Mutating a nanobody against ferrous iron transport protein A

The starting design is a 118-residue nanobody that sits against strands and neighboring loops of ferrous iron transport protein A from Cellvibrionales. Every structure and binding outcome described here comes from computation rather than experiment.

Target sequence: MPDTAESTDGPMTLRKLHQGRSGVVSHLTSELSEALATRLTDLGFRVGQRVHCIQQPGFGAPRVYRVNGSTYSLDNQLAEQVVLIDDSTS

Starting nanobody: QVKLEESGGGLVQAGGSLRLSCAASGRTFDITIDGWFRQTPGKERELVAAIKVSNGKLHYADSVKGRFTISRDNAKSTVYLQMNSLKPEDTAVYYCAALLRDSEGFYWGPGTQVTVSS

Predicted structure:
């Protein structure tokens, strides 16, 4: 059994959301600047909103998310700052 | 669709306790997550506690861990929030929330006021 930090320590975030899966936004972390937090909220990454991961490109490339019918590629640093409510399957 | 209705809010002194209840009706078998959120004026709603219906897995905000307990009566589709050791900082409107399998976000109740006095 792999010993991963995800299962023991860190919260679920968009960065950890795999292709074909969805999660619901819990909050944005305080690591985000006010401007970036406002921008993400305006795009639809807001408390209570479901976000779908629709593409997971290789080699650490940014994942592609769908929220409110629109599609966005978020860099990994931003995706780490969008905290999700628990993964439904594990 | 689902309808949610909170009860149990009110005024309480710091250190006291309240128990919130939320009754769900409608498409209750499609609920995958029940939760409680809270909001103060001028701020975004914040998650307080959530419970995953399928396996009972719990999630709490750090600010309420050890003080608040979420539970669910699956037969009645009723979710509870036991709030102990209340602080003035817990003063907010508390919203019951339910996420359906195919919904794009939570359905919300109208909210119930919780006021914690010093």
């Amino acid at each position: 059994m792999p010993d991963t930090a995800e299962s023991t320590d860190g919260p679920m975030t968009l960065r950890k959301l795999h292709q074909g899966r969805s999660g619901v936004v819990s909050h944005l972390t305080s690591e985000l600047s006010e401007a970036l937090a406002t921008r993400l909220t305006d795009l639809g990454f807001r408390v209570g909103q479901r976000v779908h991961c629709i593409q997971q490109p290789g080699f650490g490339a940014p994942r592609v998310y769908r929220v409110n019918g629109s599609t966005y590629s978020l860099d990994n640093q931003l995706a780490e700052q969008v905290v999700l409510i628990d993964d439904s399957t594990s | 669709q689902v309808k949610l209705e909170e009860s149990g809010g009110g005024l309480v002194q710091a250190g006291g306790s309240l128990r919130l209840s939320c009754a769900a009706s409608g498409r209750t078998f499609d609920i995958t997550i029940d939760g409680w959120f809270r909001q103060t004026p001028g701020k975004e709603r914040e998650l307080v506690a959530a419970i995953k219906v399928s396996n009972g897995k719990l999630h709490y905000a750090d600010s309420v861990k050890g003080r608040f307990t979420i539970s669910r009566d699956n037969a009645k589709s009723t979710v509870y929030l036991q709030m102990n050791s209340l602080k003035p900082e817990d003063t907010a409107v508390y919203y019951c929330a339910a996420l359906l399998r195919d919904s794009e976000g939570f359905y919300w109740g109208p909210g119930t006021q919780v006021t914690v006095s010093s």

Residues are numbered sequentially along each chain, not by an antibody scheme. In the binder's CDR3, L99 and F106 pack against target V24, while the loop's backbone hydrogen-bonds to target G48, Q49 and R50. Framework residues F37 and E44 meet target V47, and binder L47 rests on target I85. In CDR2, K52 and K57 reach the target's C-terminal tail. This design is the first reference, and a variant replaces the reference only by outranking it.

The first variant is L100Y+F106Y. The backbone of L100 bonds to target R50, and F106 lies against target V24, G48 and I85. The pair is predicted to weaken affinity and is dropped. No reliable pose emerges, so contacts cannot explain the loss.

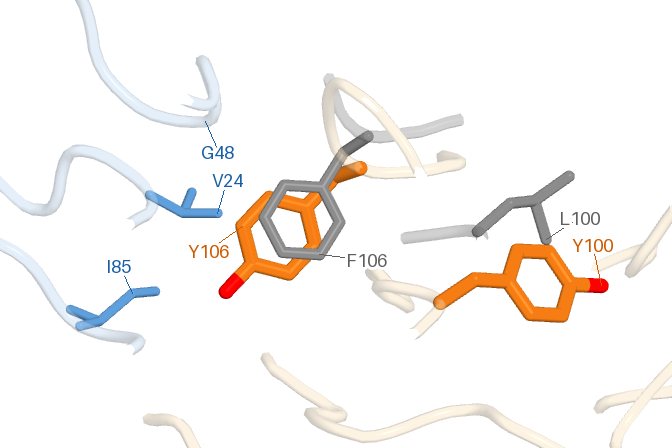
Binder mutations F106Y and L100Y, with old side chains in gray, new ones in orange, and target V24, G48 and I85 in blue. Dashes in these pictures mark polar contacts in a single prediction; the text follows the consensus of the predictions, so the two can differ.

K52M+F106T replaces the same phenylalanine along with K52, which touches target S88 and bonds to its backbone. Predicted recognition of the target is poorer than in the reference. Again the binder cannot be placed with confidence, and neither mutation can be blamed alone.

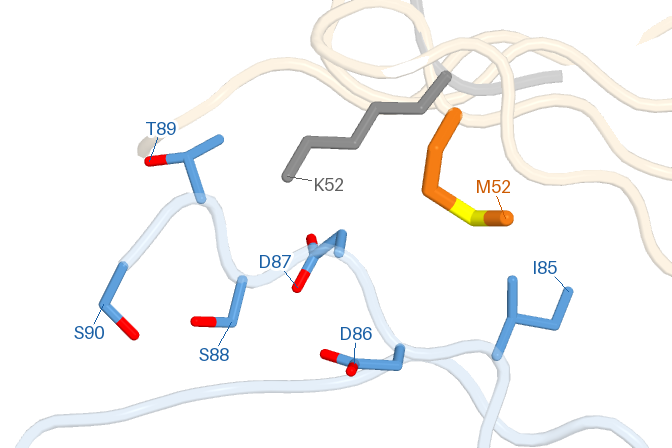
K52M with the target stretch from I85 to S90.

K57R+F106L pairs another substitution of F106 with a change to the lysine that forms a salt bridge with target D86. The result is a large predicted affinity gain, and this variant becomes the reference. R57 keeps the salt bridge. L106 gives up target I85 but keeps V24, G48 and the backbone bond to G48, while binder H59 now packs against target I85 and bonds to its backbone. Binder K52 also comes near the like-charged target R21. A smaller side chain at 106 may let the binder settle better, though arginine could also contribute.

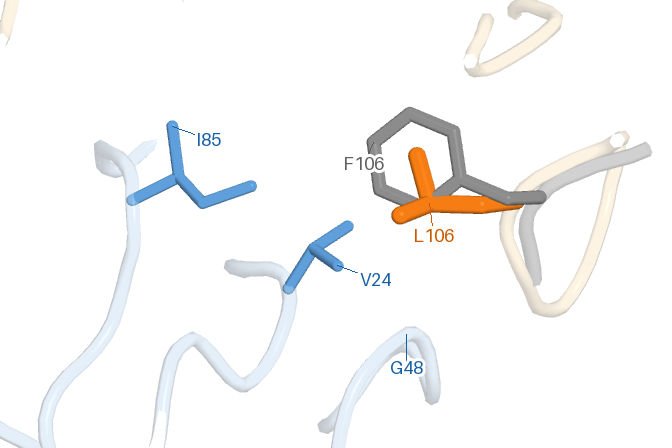
F106L with target V24, G48 and I85.

In D102T+E104P, the original D102 only grazes target R50, whereas E104 hydrogen-bonds to target Q49, R50 and H52. With both mutations in place, the binder is expected to hold the target more loosely. P104 keeps only the backbone bond to R50, and binder H59 leaves target I85. New contacts with target D87 apparently do not make up for these losses.

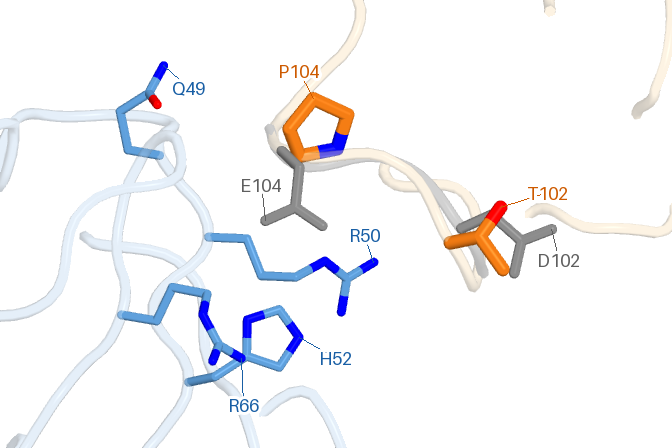
E104P and D102T with target Q49, R50, H52 and R66.

H59E+L99D alters a histidine that contacts target I85 and D86 and a leucine that lies against target V24 and R50. Relative to the reference, the pair is predicted to be detrimental to binding. The pose shifts, with E59 bonding to the D86 backbone and D99 forming a salt bridge with R50. However, position 99 loses V24, and binder L100 and R101 lose their backbone bonds to R50. The new charge pair seems a poor trade for that arrangement.

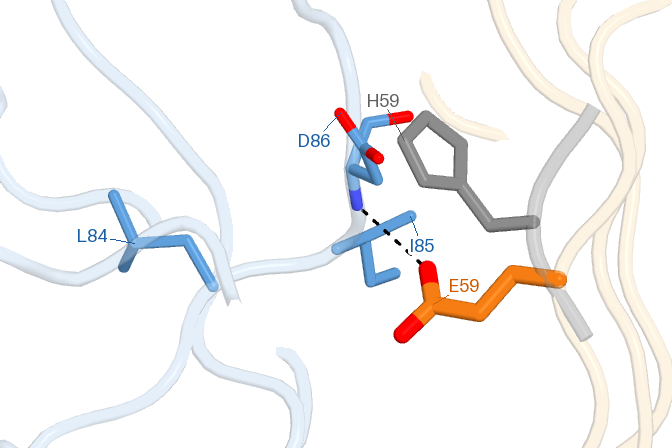
H59E with target L84, I85 and D86.

L58T changes a CDR2 residue with no stable target contact. The mutation weakens predicted affinity. T58 just brushes target T8 and D9, while its neighbor H59 loses its hold on target I85, suggesting an indirect effect through the position of CDR2.

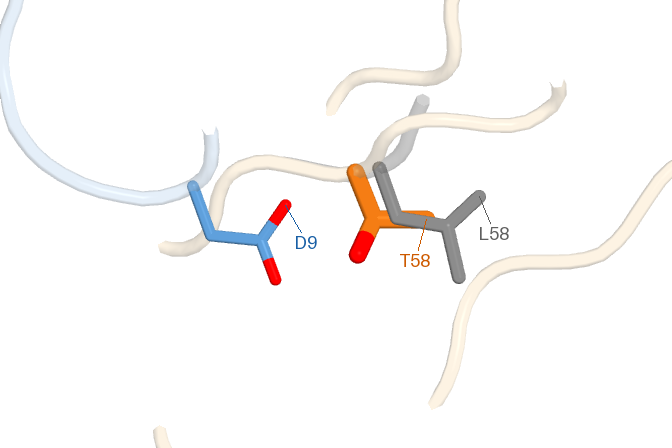
L58T with target D9.

L100V+S103K replaces two residues that bond to target R50 through their backbones. Modelled recognition falls below that of the reference. Both bonds survive, but binder K52 and H59 lose bonds to the backbones of target D87 and I85, respectively. A lysine near R50 may be electrostatically unfavorable, although the local contacts do not show a cause.

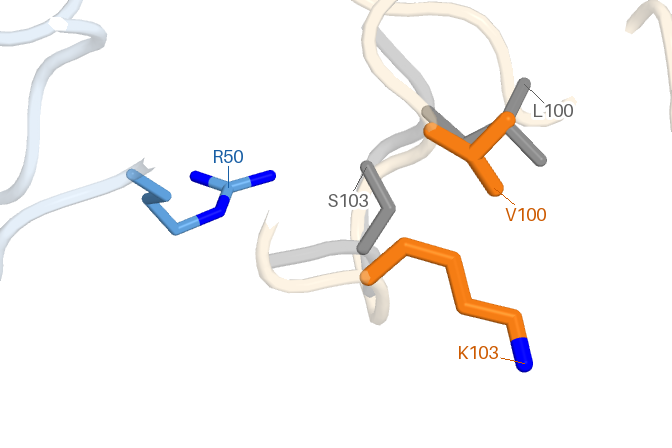
L100V and S103K with target R50.

I33T changes a CDR1 residue that packs against target I85 in the reference. It brings a large predicted affinity loss. T33 makes no lasting contact, and binder R57, H59 and R101 lose interactions with target D86, I85 and R50, respectively. The smaller, polar threonine probably removes a hydrophobic support that steadies the wider interface.

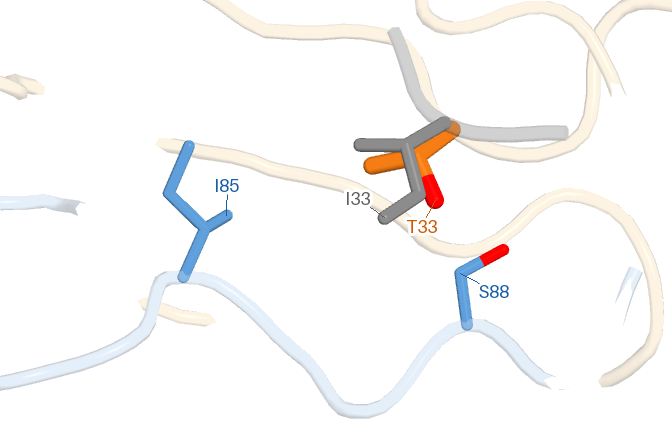
I33T with target I85 and S88.

R57K+L99F alters the arginine paired with target D86 and the leucine against target V24 and R50. Once these mutations are made, the binder is predicted to bind far more loosely. K57 still pairs with D86 and F99 still touches V24 and R50, but binder K52 loses its bond to target D87, and binder H59 its packing against target I85. The bulkier ring may change how the binder sits.

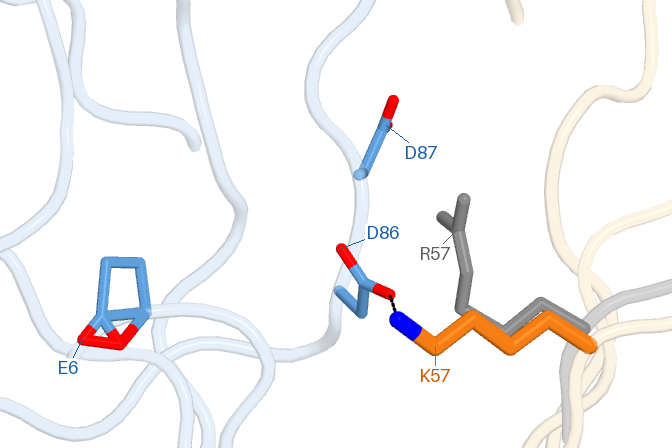
R57K with target E6, D86 and D87.

In R101T+L106T, the original R101 bonds through its backbone to target R50, and L106 rests on target V24 and G48. The pair is expected to be strongly detrimental to binding. There is no dependable pose to inspect. Both variants with T106 share this result, hinting that the position needs more hydrophobic surface, though each carries a second mutation.

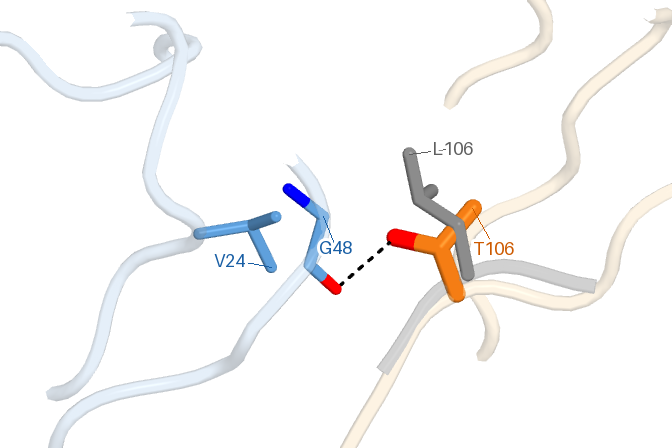
L106T with target V24 and G48.

L99F alone replaces the leucine against target V24 and R50 while keeping R57. It greatly weakens predicted affinity, and no convincing pose is found. Phenylalanine is therefore harmful without any help from R57K, perhaps because its rigid ring does not fit the space.

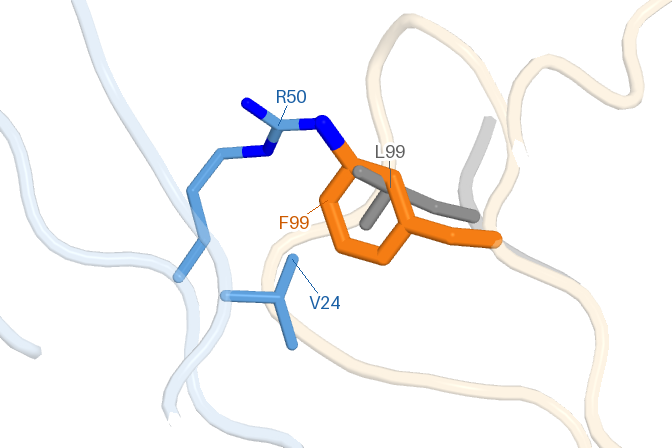
L99F with target V24 and R50.

L99M+D102E changes that leucine together with the aspartate that skims target R50. Computed recognition is poorer than in the reference. M99 keeps target V24 and R50, and E102 has no stable contact. The pose shifts, bringing binder I33 onto target D87 but costing binder K52 and H59 hydrogen bonds. Hydrophobicity at 99 may not suffice without leucine's shape.

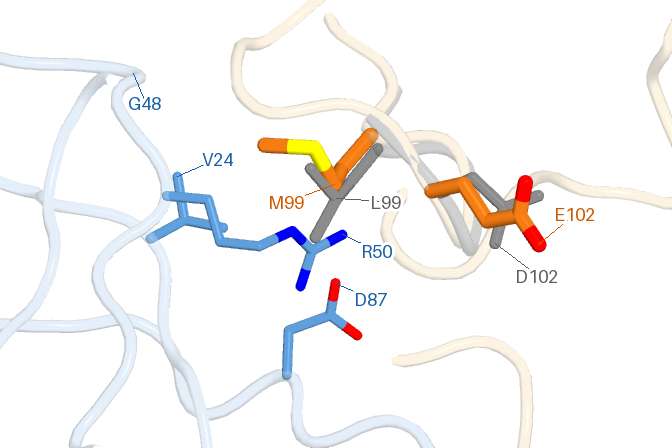
L99M and D102E with target V24, G48, R50 and D87.

L106I exchanges the leucine on target V24 and G48 for its isomer. The outcome is a large loss of predicted affinity. I106 makes the same contacts, but binder R101 loses its backbone bond to target R50. Isoleucine branches closer to the backbone and may strain CDR3, though the contacts hardly account for so large an effect.

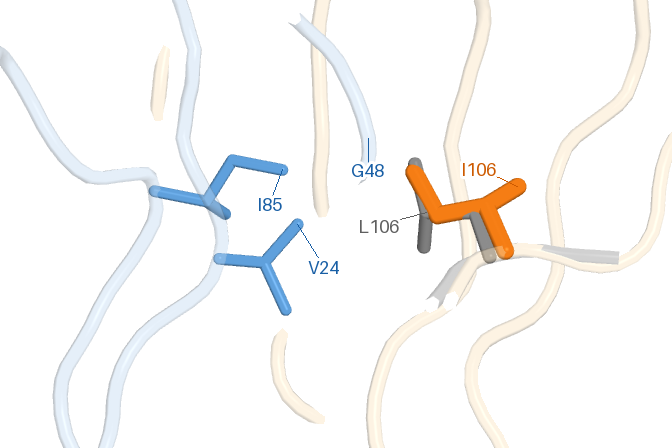
L106I with target V24, G48 and I85.

R57K+L99I again changes the partner of target D86 and the leucine against target V24 and R50. With this pair, the binder is expected to bind much less tightly. K57 keeps the salt bridge. I99 touches target V24 and I85 but no longer R50, and binder R101 also loses its bond to R50. As at 106, the position of the branch may matter, although this variant does not isolate it.

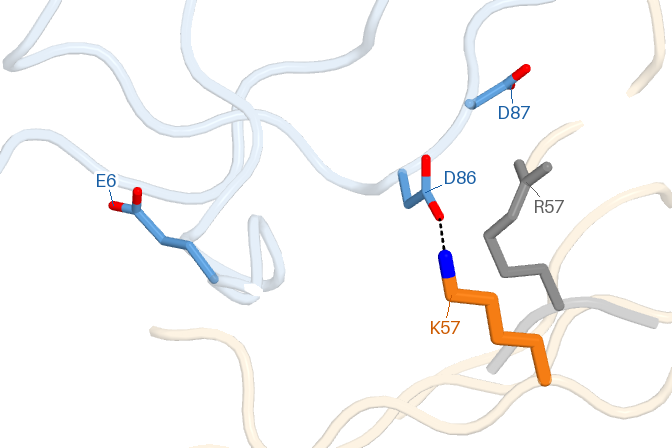
R57K with target E6, D86 and D87.

T32I, made like the preceding variants on the K57R+F106L reference, changes a CDR1 threonine with no consistent target contact. It is predicted to benefit binding and joins the reference. I32 only grazes target R50 and D87, but the pose shifts. Binder I33 packs against target D87, and binder K52 leaves target R21 and trades its bond to D87 for bonds to S88. Better seating on the tail and less charge repulsion may explain the gain, which comes even though binder R57 loses its salt bridge.

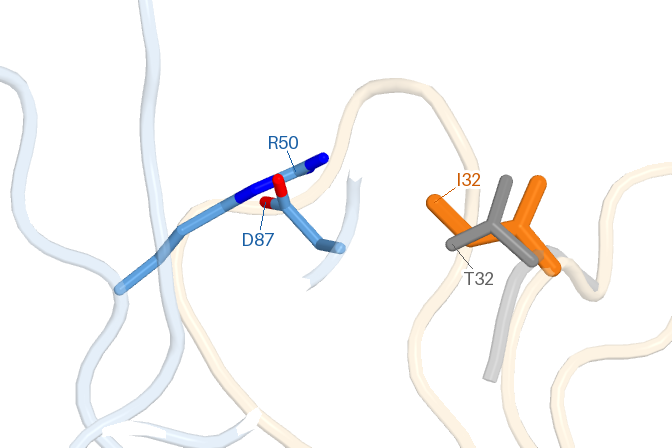
T32I with target R50 and D87.

K52R+S103D replaces a lysine that now pairs with target D86 and bonds to S88, and a serine whose backbone bonds to target R50. The pair weakens predicted affinity. R52 engages D86 but not S88, and D103 keeps the backbone bond. Binder I33 and A50 gain packing against target I85, while binder N55 and L100 lose bonds to target S90 and R50, respectively. The lost hydrogen bonds plausibly outweigh the added packing.

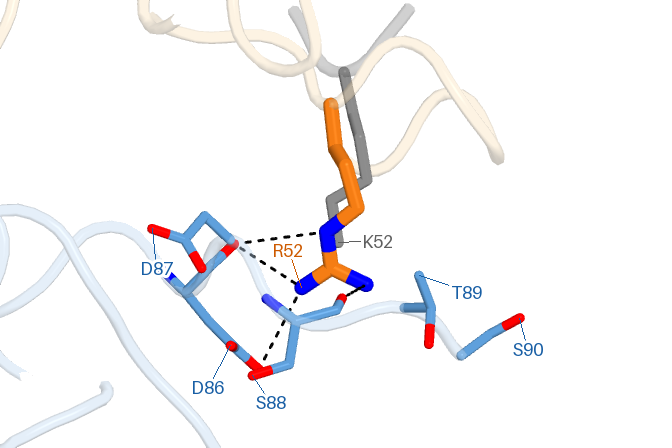
K52R with the target stretch from D86 to S90.

L58T+G105A changes a leucine with no stable target contact and a glycine that lightly touches target G48, Q49 and R50. Predicted recognition improves, and the variant becomes the reference. T58 stays out of steady contact, while A105 packs against target Q49. Binder I32 gains target T89, and binder K52 packs against target D86 while loosening its hold on S88. Alanine's added methyl group is a plausible cause, but L58T was tried alone only on an earlier reference, so the credit stays with the pair.

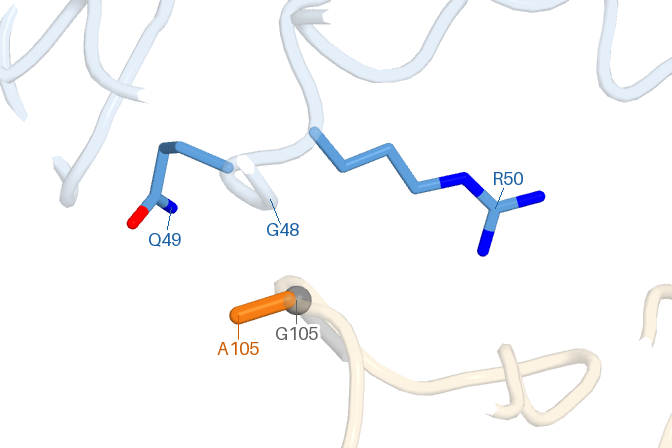
G105A with target G48, Q49 and R50.

The best design overall is T32I+K57R+L58T+G105A+F106L. It ranks far above the start, and its interface is predicted with confidence.

Final nanobody: QVKLEESGGGLVQAGGSLRLSCAASGRTFDIIIDGWFRQTPGKERELVAAIKVSNGRTHYADSVKGRFTISRDNAKSTVYLQMNSLKPEDTAVYYCAALLRDSEALYWGPGTQVTVSS

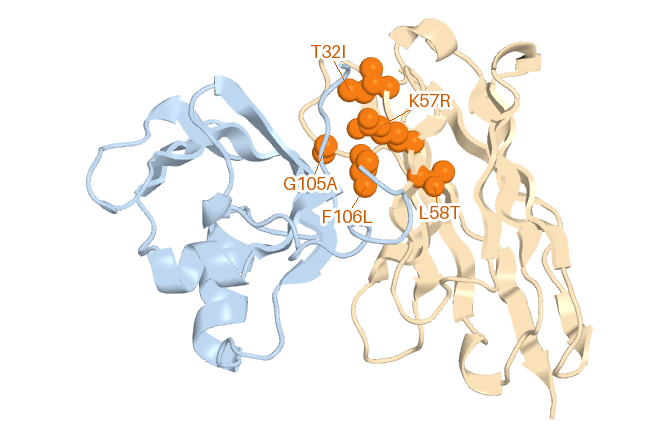
The whole final complex, with the target in pale blue, the binder in pale orange and the side chains that differ from the start as orange spheres.

Against this target, the predictions favor a CDR3 whose backbone hydrogen-bonds to target G48, Q49 and R50, with leucines at binder positions 99 and 106 packed against target V24. Shape appears to matter as much as hydrophobicity, since L99F and L106I are each very costly alone, and no variant replacing either leucine improves. The favored loop also keeps E104 for target H52 and has a small alanine at 105 against target Q49.

Toward the target's tail, the predictions favor isoleucine over threonine at binder positions 32 and 33, and a lysine at 52 that reaches both target D86 and S88. Hydrophobic framework residues F37 and L47 cover target I85. Binder R57 and T58 are carried along without a demonstrated benefit of their own. Variants with threonine or tyrosine at 106, proline at 104, or a new charge at 59, 99 or 103 all fare worse, so these are best avoided, with the caution that each appears only alongside another mutation.